# Changes to a minibinder against an acyl-CoA dehydrogenase domain protein

The target was the acyl-CoA dehydrogenase C-terminal domain-containing protein from Acidimicrobiales.

Target sequence: MTSTAESPAVRAAALFDQLDEIGAAAPPGGSFDAEALRLIADAALDGLVVPTEVGGRDLPLLDVMDVWAELARADGSIGWVAFALDSGLSFFGAYLGDDGAAELFDGGLPRLAGQFAPNGTAVADGDDWIVDGSYQFGSGIELATHAGCGFLAAPPGGGDPAYRFGCLPVGEVHLSGNWDVVGLRATRSVDYRLEQARIPDHRTFDFFAPICHRGSATHRFGVLPLTAVGHAAWALGVTRRVLDELRVAARRVRMGAATSIGDSDHGLITIARLESRYRSCRVWAREACEQAEAECAATGDFLSAATANLVRQASAHANQEAARIAQEAYLLAGTSALRDGPLQRGFRDLHAGAQHFFASNAAGLDWARGLLQED

Starting binder sequence: SEREEPAEDFFDLVVRLLRRPKRVNRNGAGTDTMLYLLVSAGASFLDRQGVDTEEFAERVLDVFRRIFFR

This is the structural model for those sequences.
Amino acid sequence: MTSTAESPAVRAAALFDQLDEIGAAAPPGGSFDAEALRLIADAALDGLVVPTEVGGRDLPLLDVMDVWAELARADGSIGWVAFALDSGLSFFGAYLGDDGAAELFDGGLPRLAGQFAPNGTAVADGDDWIVDGSYQFGSGIELATHAGCGFLAAPPGGGDPAYRFGCLPVGEVHLSGNWDVVGLRATRSVDYRLEQARIPDHRTFDFFAPICHRGSATHRFGVLPLTAVGHAAWALGVTRRVLDELRVAARRVRMGAATSIGDSDHGLITIARLESRYRSCRVWAREACEQAEAECAATGDFLSAATANLVRQASAHANQEAARIAQEAYLLAGTSALRDGPLQRGFRDLHAGAQHFFASNAAGLDWARGLLQED
Amino acid sequence: SEREEPAEDFFDLVVRLLRRPKRVNRNGAGTDTMLYLLVSAGASFLDRQGVDTEEFAERVLDVFRRIFFR
């Protein structure tokens, strides 16, 4: 463990060799060794966006982005699960009422995996919800203590419908399926199902109108923009690793060749262009985060639609660009990139990340409609 | 039949949910994002119920008409 005087990003970088080794050793389609999460927690790098009132660290978001990027630079699957568990838990920490938060955090920081997508439906039974639902891509769910789930609630007696997030012990959900996928292979993001699962109302919060009971400006981002910050940091971290490995590959003179990739004008200009695109994405994602923090601090309220869309689009752009950067890096590296290794894993991980909802055009549509309404 | 299926009411629930006032939307999603999420959830819900492709297409189209063309 590094000293507490060192920045969180320096402490994350100190874990690089251990996390890289754990990630590389993970069986395809299986979960990485839970030791990775212990190392992160021992370095005080868990709960980075969880409110301090419930035992989280609630660090400044640019520092959080640096840590999440450093973890992802070591291994894409470990970095993915680390930010997903952290951000998912943060919403329950900030938005649950006092009784629910006290119950959930009684033993420290739980590991909460799951989906906010409303793939469940519920009926009320007293103060409980009875939930049925099928959720896909539960990243880290086998390493989790709790499962999160988004659901739609039918109103008893004709009241207004609800869209809620709830959580329950992971032993109460049913895991199924395989994880035969191109990238993020060690997240083992299997499916999970709730079958008449009972969730007390106090372990749920309203997706449309959460109340921020505790926390900071970070928690006034809302579910989608804060999660998008994590997706941006993750993509930037994996891209950093791909570009670092490309530079190693570019210096090698291959058998039968007179020069390296780095000796050619094409190789040099390609590296320059990829590095330029990476840095441009990073600057924008950080600027969007700073703008959002400043807005929440100034208003004391949740993000405006315009700023929420900006953050989400900067993240989606970074993820889309990361996949394209990785493709070009893969092609420039040549046949060495066919071999198992960190360049190939990063290439595969970024293409898996680019399929995610947060990398889709949904953010761009929301943002562009807003821009057209500006005068 | 007293066997009232949640599947038959699911899309009515989605329509009522999407008509909520926008000023209470603190999740950071715009209208296009909410539509995407709710349509995807509907597809997942109908798949769990074993509903055939034709009924699924009609249900999704009905939601689209009620949200965008009312």

All structures and binding effects here were predicted by computation, and none was measured.

## Round 1: S44N

S44N left predicted binding about where it had started. In the binder's second helix, S44 had only grazed target N119 and S134, and the slightly longer asparagine likewise grazed target N119 and Q136. Binder F45 picked up packing against target N119 and G133, without evident benefit. Exchanging small polar side chains at this margin seemed to matter little, and the starting sequence remained the working design.

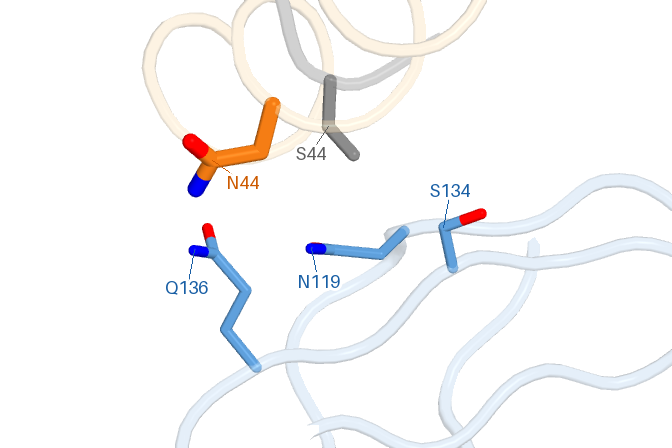
S44N near target N119, S134 and Q136, with the old side chain in gray, the new one in orange and target residues in blue. Here and below, any dashes link polar atoms that lie close in one sampled model; the text goes by what most predictions agree on, which may be fewer bonds.

## Round 2: D32Y and M34I

When D32Y and M34I were introduced, the verdict for predicted binding was improvement. Early in the binder's second helix, D32 had formed a salt bridge with target R369, but it had also held a negative charge beside target D366. Tyrosine gave up the bridge and lay against target L365 and D366, keeping the backbone hydrogen bond to the latter.

Binder M34 had touched target Y163, F207 and F208, whereas isoleucine reached only F208. Relief of charge repulsion was a plausible source of the gain, though neither change was tested alone. Both entered the working design.

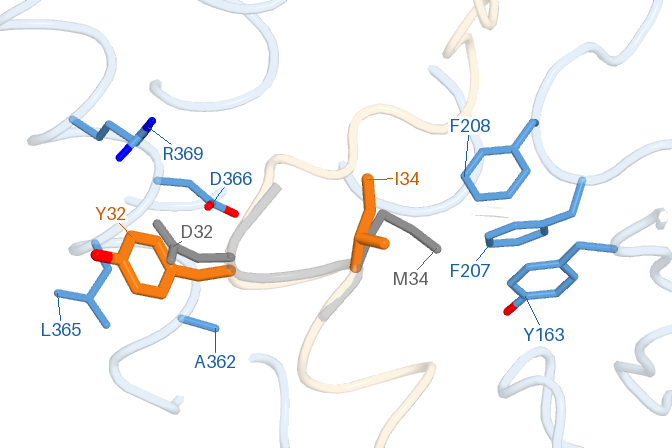
D32Y and M34I with target Y163, F207, F208, L365, D366 and R369.

## Round 3: R20Y, G30V and S44N

With R20Y, G30V and S44N on the binder, predicted binding was far down against the working design. In the first helix, binder R20 had hydrogen-bonded to the backbone of target P161. The backbone of binder G30, in the following loop, had bonded to target D366, and binder S44 to the backbone of target N119 and S134.

The variant could not be placed reliably on the target, so there were no new contacts to read. Glycine permits turns that branched valine resists, making loop strain one possible cause among the three changes. None was kept.

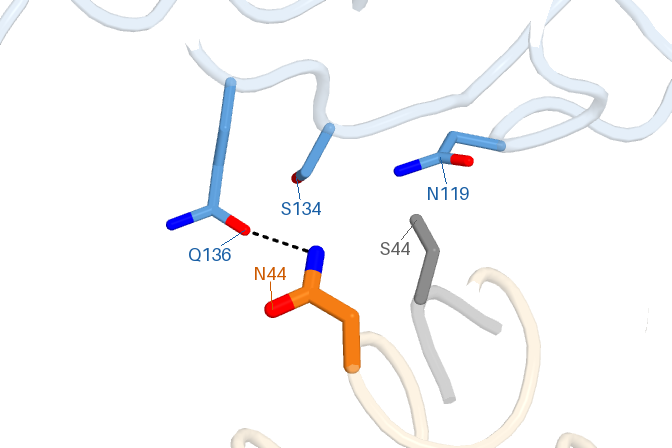
S44N beside target N119, S134 and Q136.

## Round 4: F10L and S40A

The variant carrying F10L and S40A was compared with the working design, and its modelled binding was judged worse. The ring of F10, in the binder's first helix, had rested on target T121 and L152, which the smaller leucine only brushed. In the second helix, alanine lacked the hydroxyl through which binder S40 had bonded to target N119. Binder V24 and N27 also lost some loop contacts, although packing returned at binder L37 and L38. Either change could have caused the decline, and both were dropped.

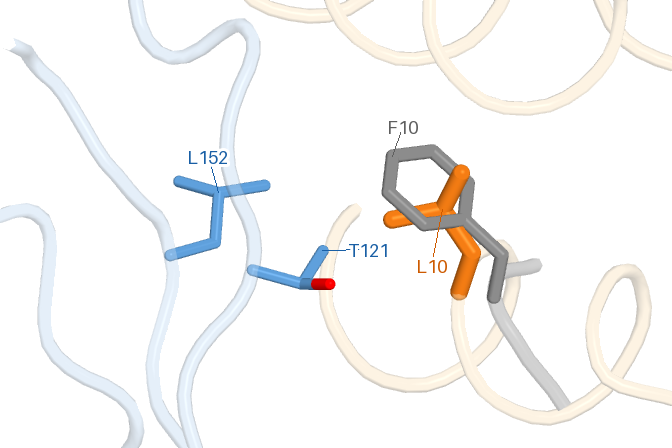
F10L next to target T121 and L152.

## Round 5: P21N and T31P

The pair P21N and T31P was annotated as affinity-enhancing in the prediction. At the end of the binder's first helix, P21 had made no lasting contact, while asparagine settled against target F208. Neighbouring binder R20 gained packing on that ring and a salt bridge to target D206, and binder R23 paired with target D160.

At the start of the second helix, binder T31 lost its backbone hydrogen bond to target D366 on becoming proline, which has no amide hydrogen to donate. Proline often suits a helix's first turn and disrupts later ones, so both changes may have helped the binder's shape. Both were carried forward.

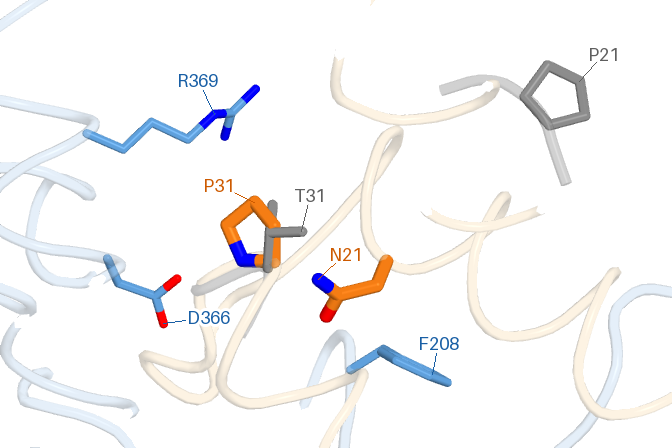
T31P and P21N with target F208, D366 and R369.

## Round 6: L17F and N25A

Under L17F and N25A, the computed affinity moved downward. Binder L17, in the first helix, had fitted against target L152, P161 and F208. Phenylalanine exchanged the L152 contact for target Y163. In the binder's loop, A25 packed against target F208, which N25 had only skimmed.

Meanwhile, binder R20 lost its hydrogen bond to target P161, its salt bridge to D206 and its packing on F208, pairing instead with target D160. The bulkier ring may have displaced the arginine, although its effect was not separated from that of N25A. The working design stayed as it was.

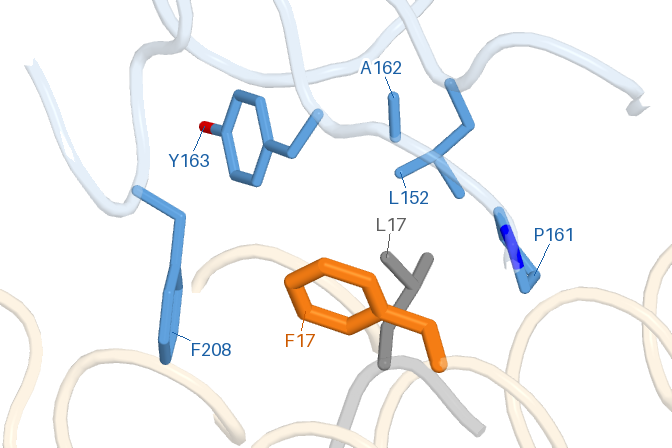
L17F among target L152, P161, A162, Y163 and F208.

## Round 7: S40N, S44N and F69A

For S40N, S44N and F69A together, the direction of predicted binding was upward. In the binder's second helix, position 40 had no stable target contact before or after, and position 44 stayed just within reach of target N119. Near the binder's C-terminus, alanine surrendered most of F69's contact with target R369, and binder Y32 gained packing on that arginine.

Removing the ring may have let the tyrosine take its place, but the contacts did not clearly explain the gain. All three changes joined the working design.

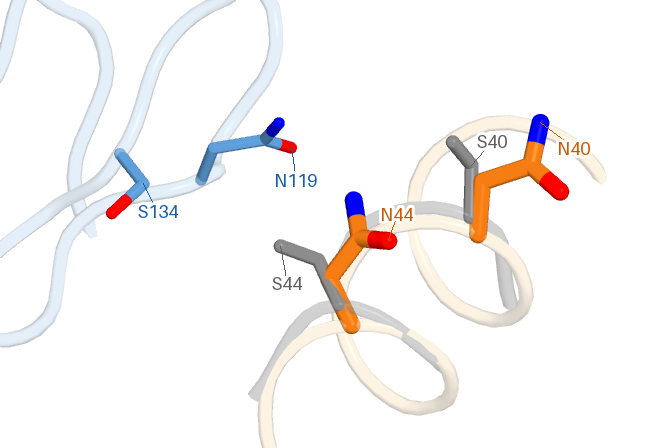
S44N and S40N near target N119 and S134.

## Round 8: A29P and T33M

Once A29P and T33M were introduced, the computed verdict was a large impairment of binding. T33, in the binder's second helix, had hydrogen-bonded to target R312 and D366. Methionine added packing on target L224, F358 and A362 but lost those side-chain bonds, possibly leaving charged groups covered without a partner.

In the binder's loop, P29 pressed more closely on target L224 than alanine had, while binder R26 lost its backbone bond to target F208. The extra nonpolar contact apparently did not repay the lost hydrogen bonds. Neither change was retained.

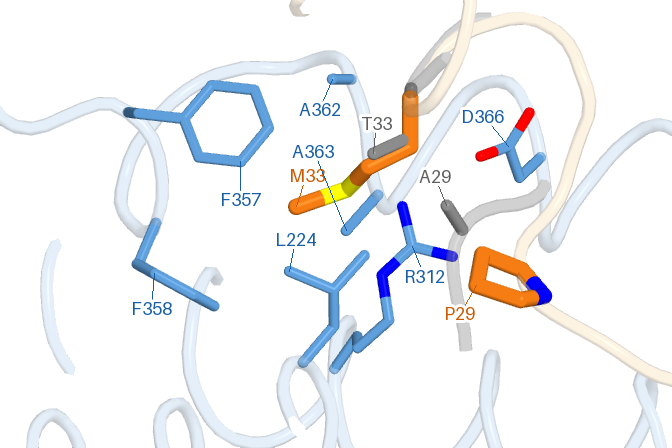
T33M and A29P with target L224, R312, F357, F358, A362 and D366.

## Round 9: E8Q

With E8Q on the binder, predicted binding was flat against the working design. Neither glutamate nor glutamine at this first-helix position engaged the target steadily, which probably explained why removing the charge mattered little. Some packing shifted elsewhere without a net effect, and binder E8 was kept.

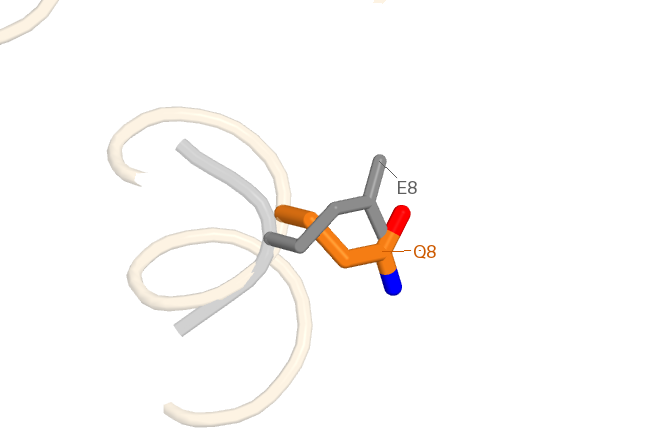
E8Q on the binder, with no target residue close enough to be drawn.

## Round 10: T33M and F45Y

The T33M and F45Y variant was weighed against the working design, and its predicted binding was judged far worse. Methionine again traded threonine's side-chain hydrogen bonds to target R312 and D366 for broader packing. Farther along the second helix, binder position 45 had no persistent target contact with either ring.

T33M had now accompanied a large decline alongside different partners, which pointed to the missing hydroxyl without isolating it. Both changes were discarded.

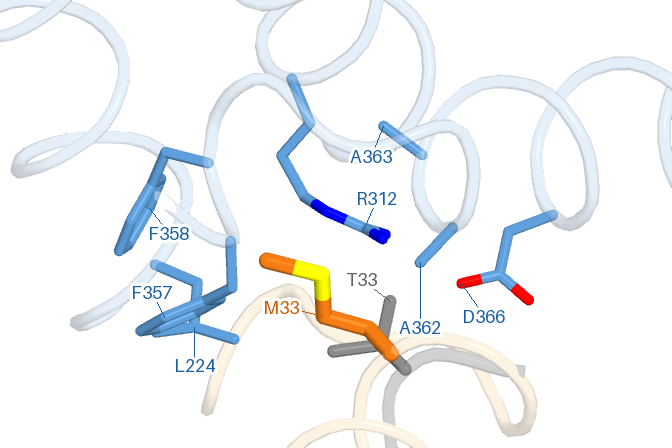
T33M among target L224, R312, F357, F358, A362 and D366.

## Round 11: R26I and N27H

The predicted annotation for R26I with N27H was strongly affinity-reducing. In the binder's loop, R26 had stretched across target A209, P210 and F302 and formed a salt bridge with target D301, while its backbone paired with that of target F208. Binder N27 had hydrogen-bonded to the backbone of target F207 and L224.

No dependable bound arrangement emerged for the variant. Isoleucine lacks arginine's reach and charge, and histidine places its polar atoms differently from asparagine, so either might have unseated the loop. The working design was unchanged.

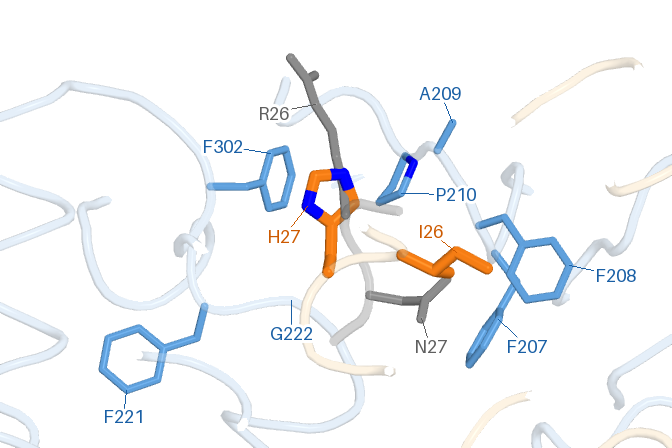
N27H and R26I with target F207, F208, A209, P210 and F302.

## Round 12: R20Y, V63A and I67V

Under R20Y, V63A and I67V, the expected affinity fell. Tyrosine at binder position 20 lay against target D160, P161 and F208, but lost arginine's salt bridge to target D206 and its hydrogen bond to the P161 backbone.

Positions 63 and 67, in the binder's third helix, had no sustained contact with the target in either form. Shrinking them could have loosened the binder's own packing, so the decline could not be assigned to R20Y alone. The changes were set aside.

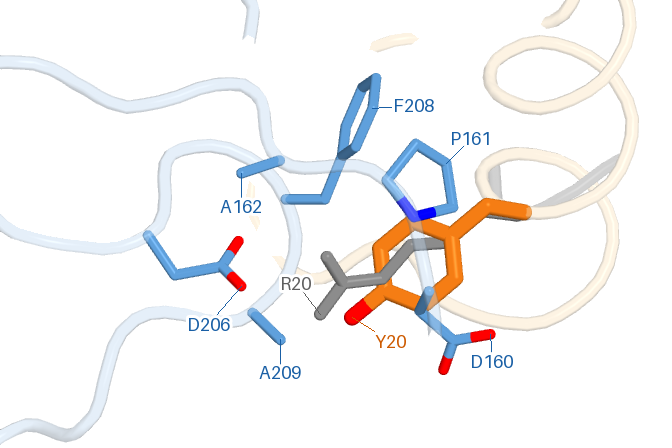
R20Y beside target D160, P161, D206 and F208.

## Round 13: F10M

For F10M, the direction of modelled binding was upward. In the first helix, binder F10 had leaned on target L152, while methionine made only glancing contact with target T121. The gains appeared elsewhere: binder V24 packed against target F208, binder R26 bonded to the backbone of target P210, and binder P31 met target R369.

A flexible side chain may have let the binder seat itself better, though the local contacts did not explain the result. F10M was kept.

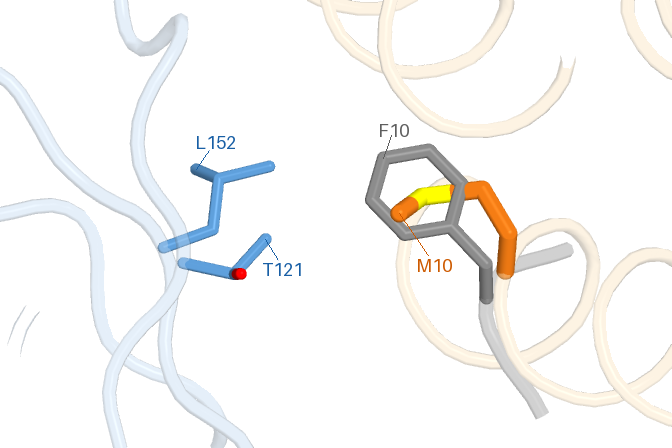
F10M next to target T121 and L152.

## The final design and what the target favored

The best design came from round 13 and carried F10M, P21N, T31P, D32Y, M34I, S40N, S44N and F69A. Its predicted binding was far better than that of the starting binder, and its interface was modelled with confidence.

Final binder sequence: SEREEPAEDMFDLVVRLLRRNKRVNRNGAGPYTILYLLVNAGANFLDRQGVDTEEFAERVLDVFRRIFAR

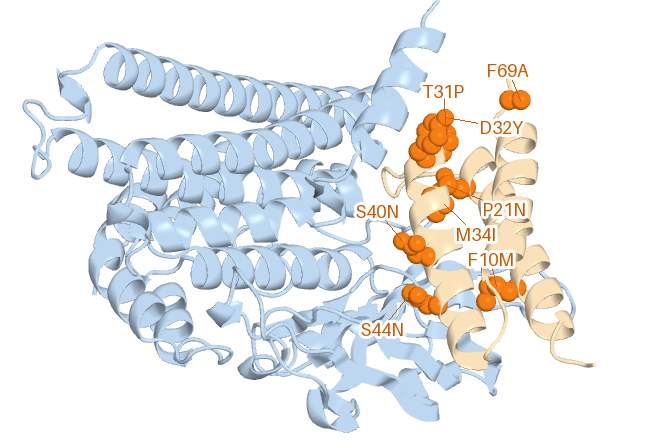
The whole final complex, with the target in pale blue, the binder in pale orange and side chains that differ from the start as orange spheres.

The predictions favored polar anchors set among nonpolar packing. These were arginines at binder positions 20 and 26, facing target D206 and D301, an asparagine at binder 27 against the backbone of target F207 and L224, and a small hydroxyl side chain at binder 33 between target R312 and D366. Around them, binder leucines 13, 17 and 38 covered target L152, binder I34 met target Y163, and binder Y36 and L37 rested on target F357. The preferred binder also had an uncharged aromatic at 32 beside target D366, asparagine at 21, glycine and proline at 30 and 31, and methionine at 10.

The predictions disfavored variants that replaced the polar anchors with hydrophobic or aromatic side chains, even where packing grew, and those that added bulk at binder positions 17 or 30. Most of these preferences were inferred from changes made together, and only F10M improved predicted binding when tested alone.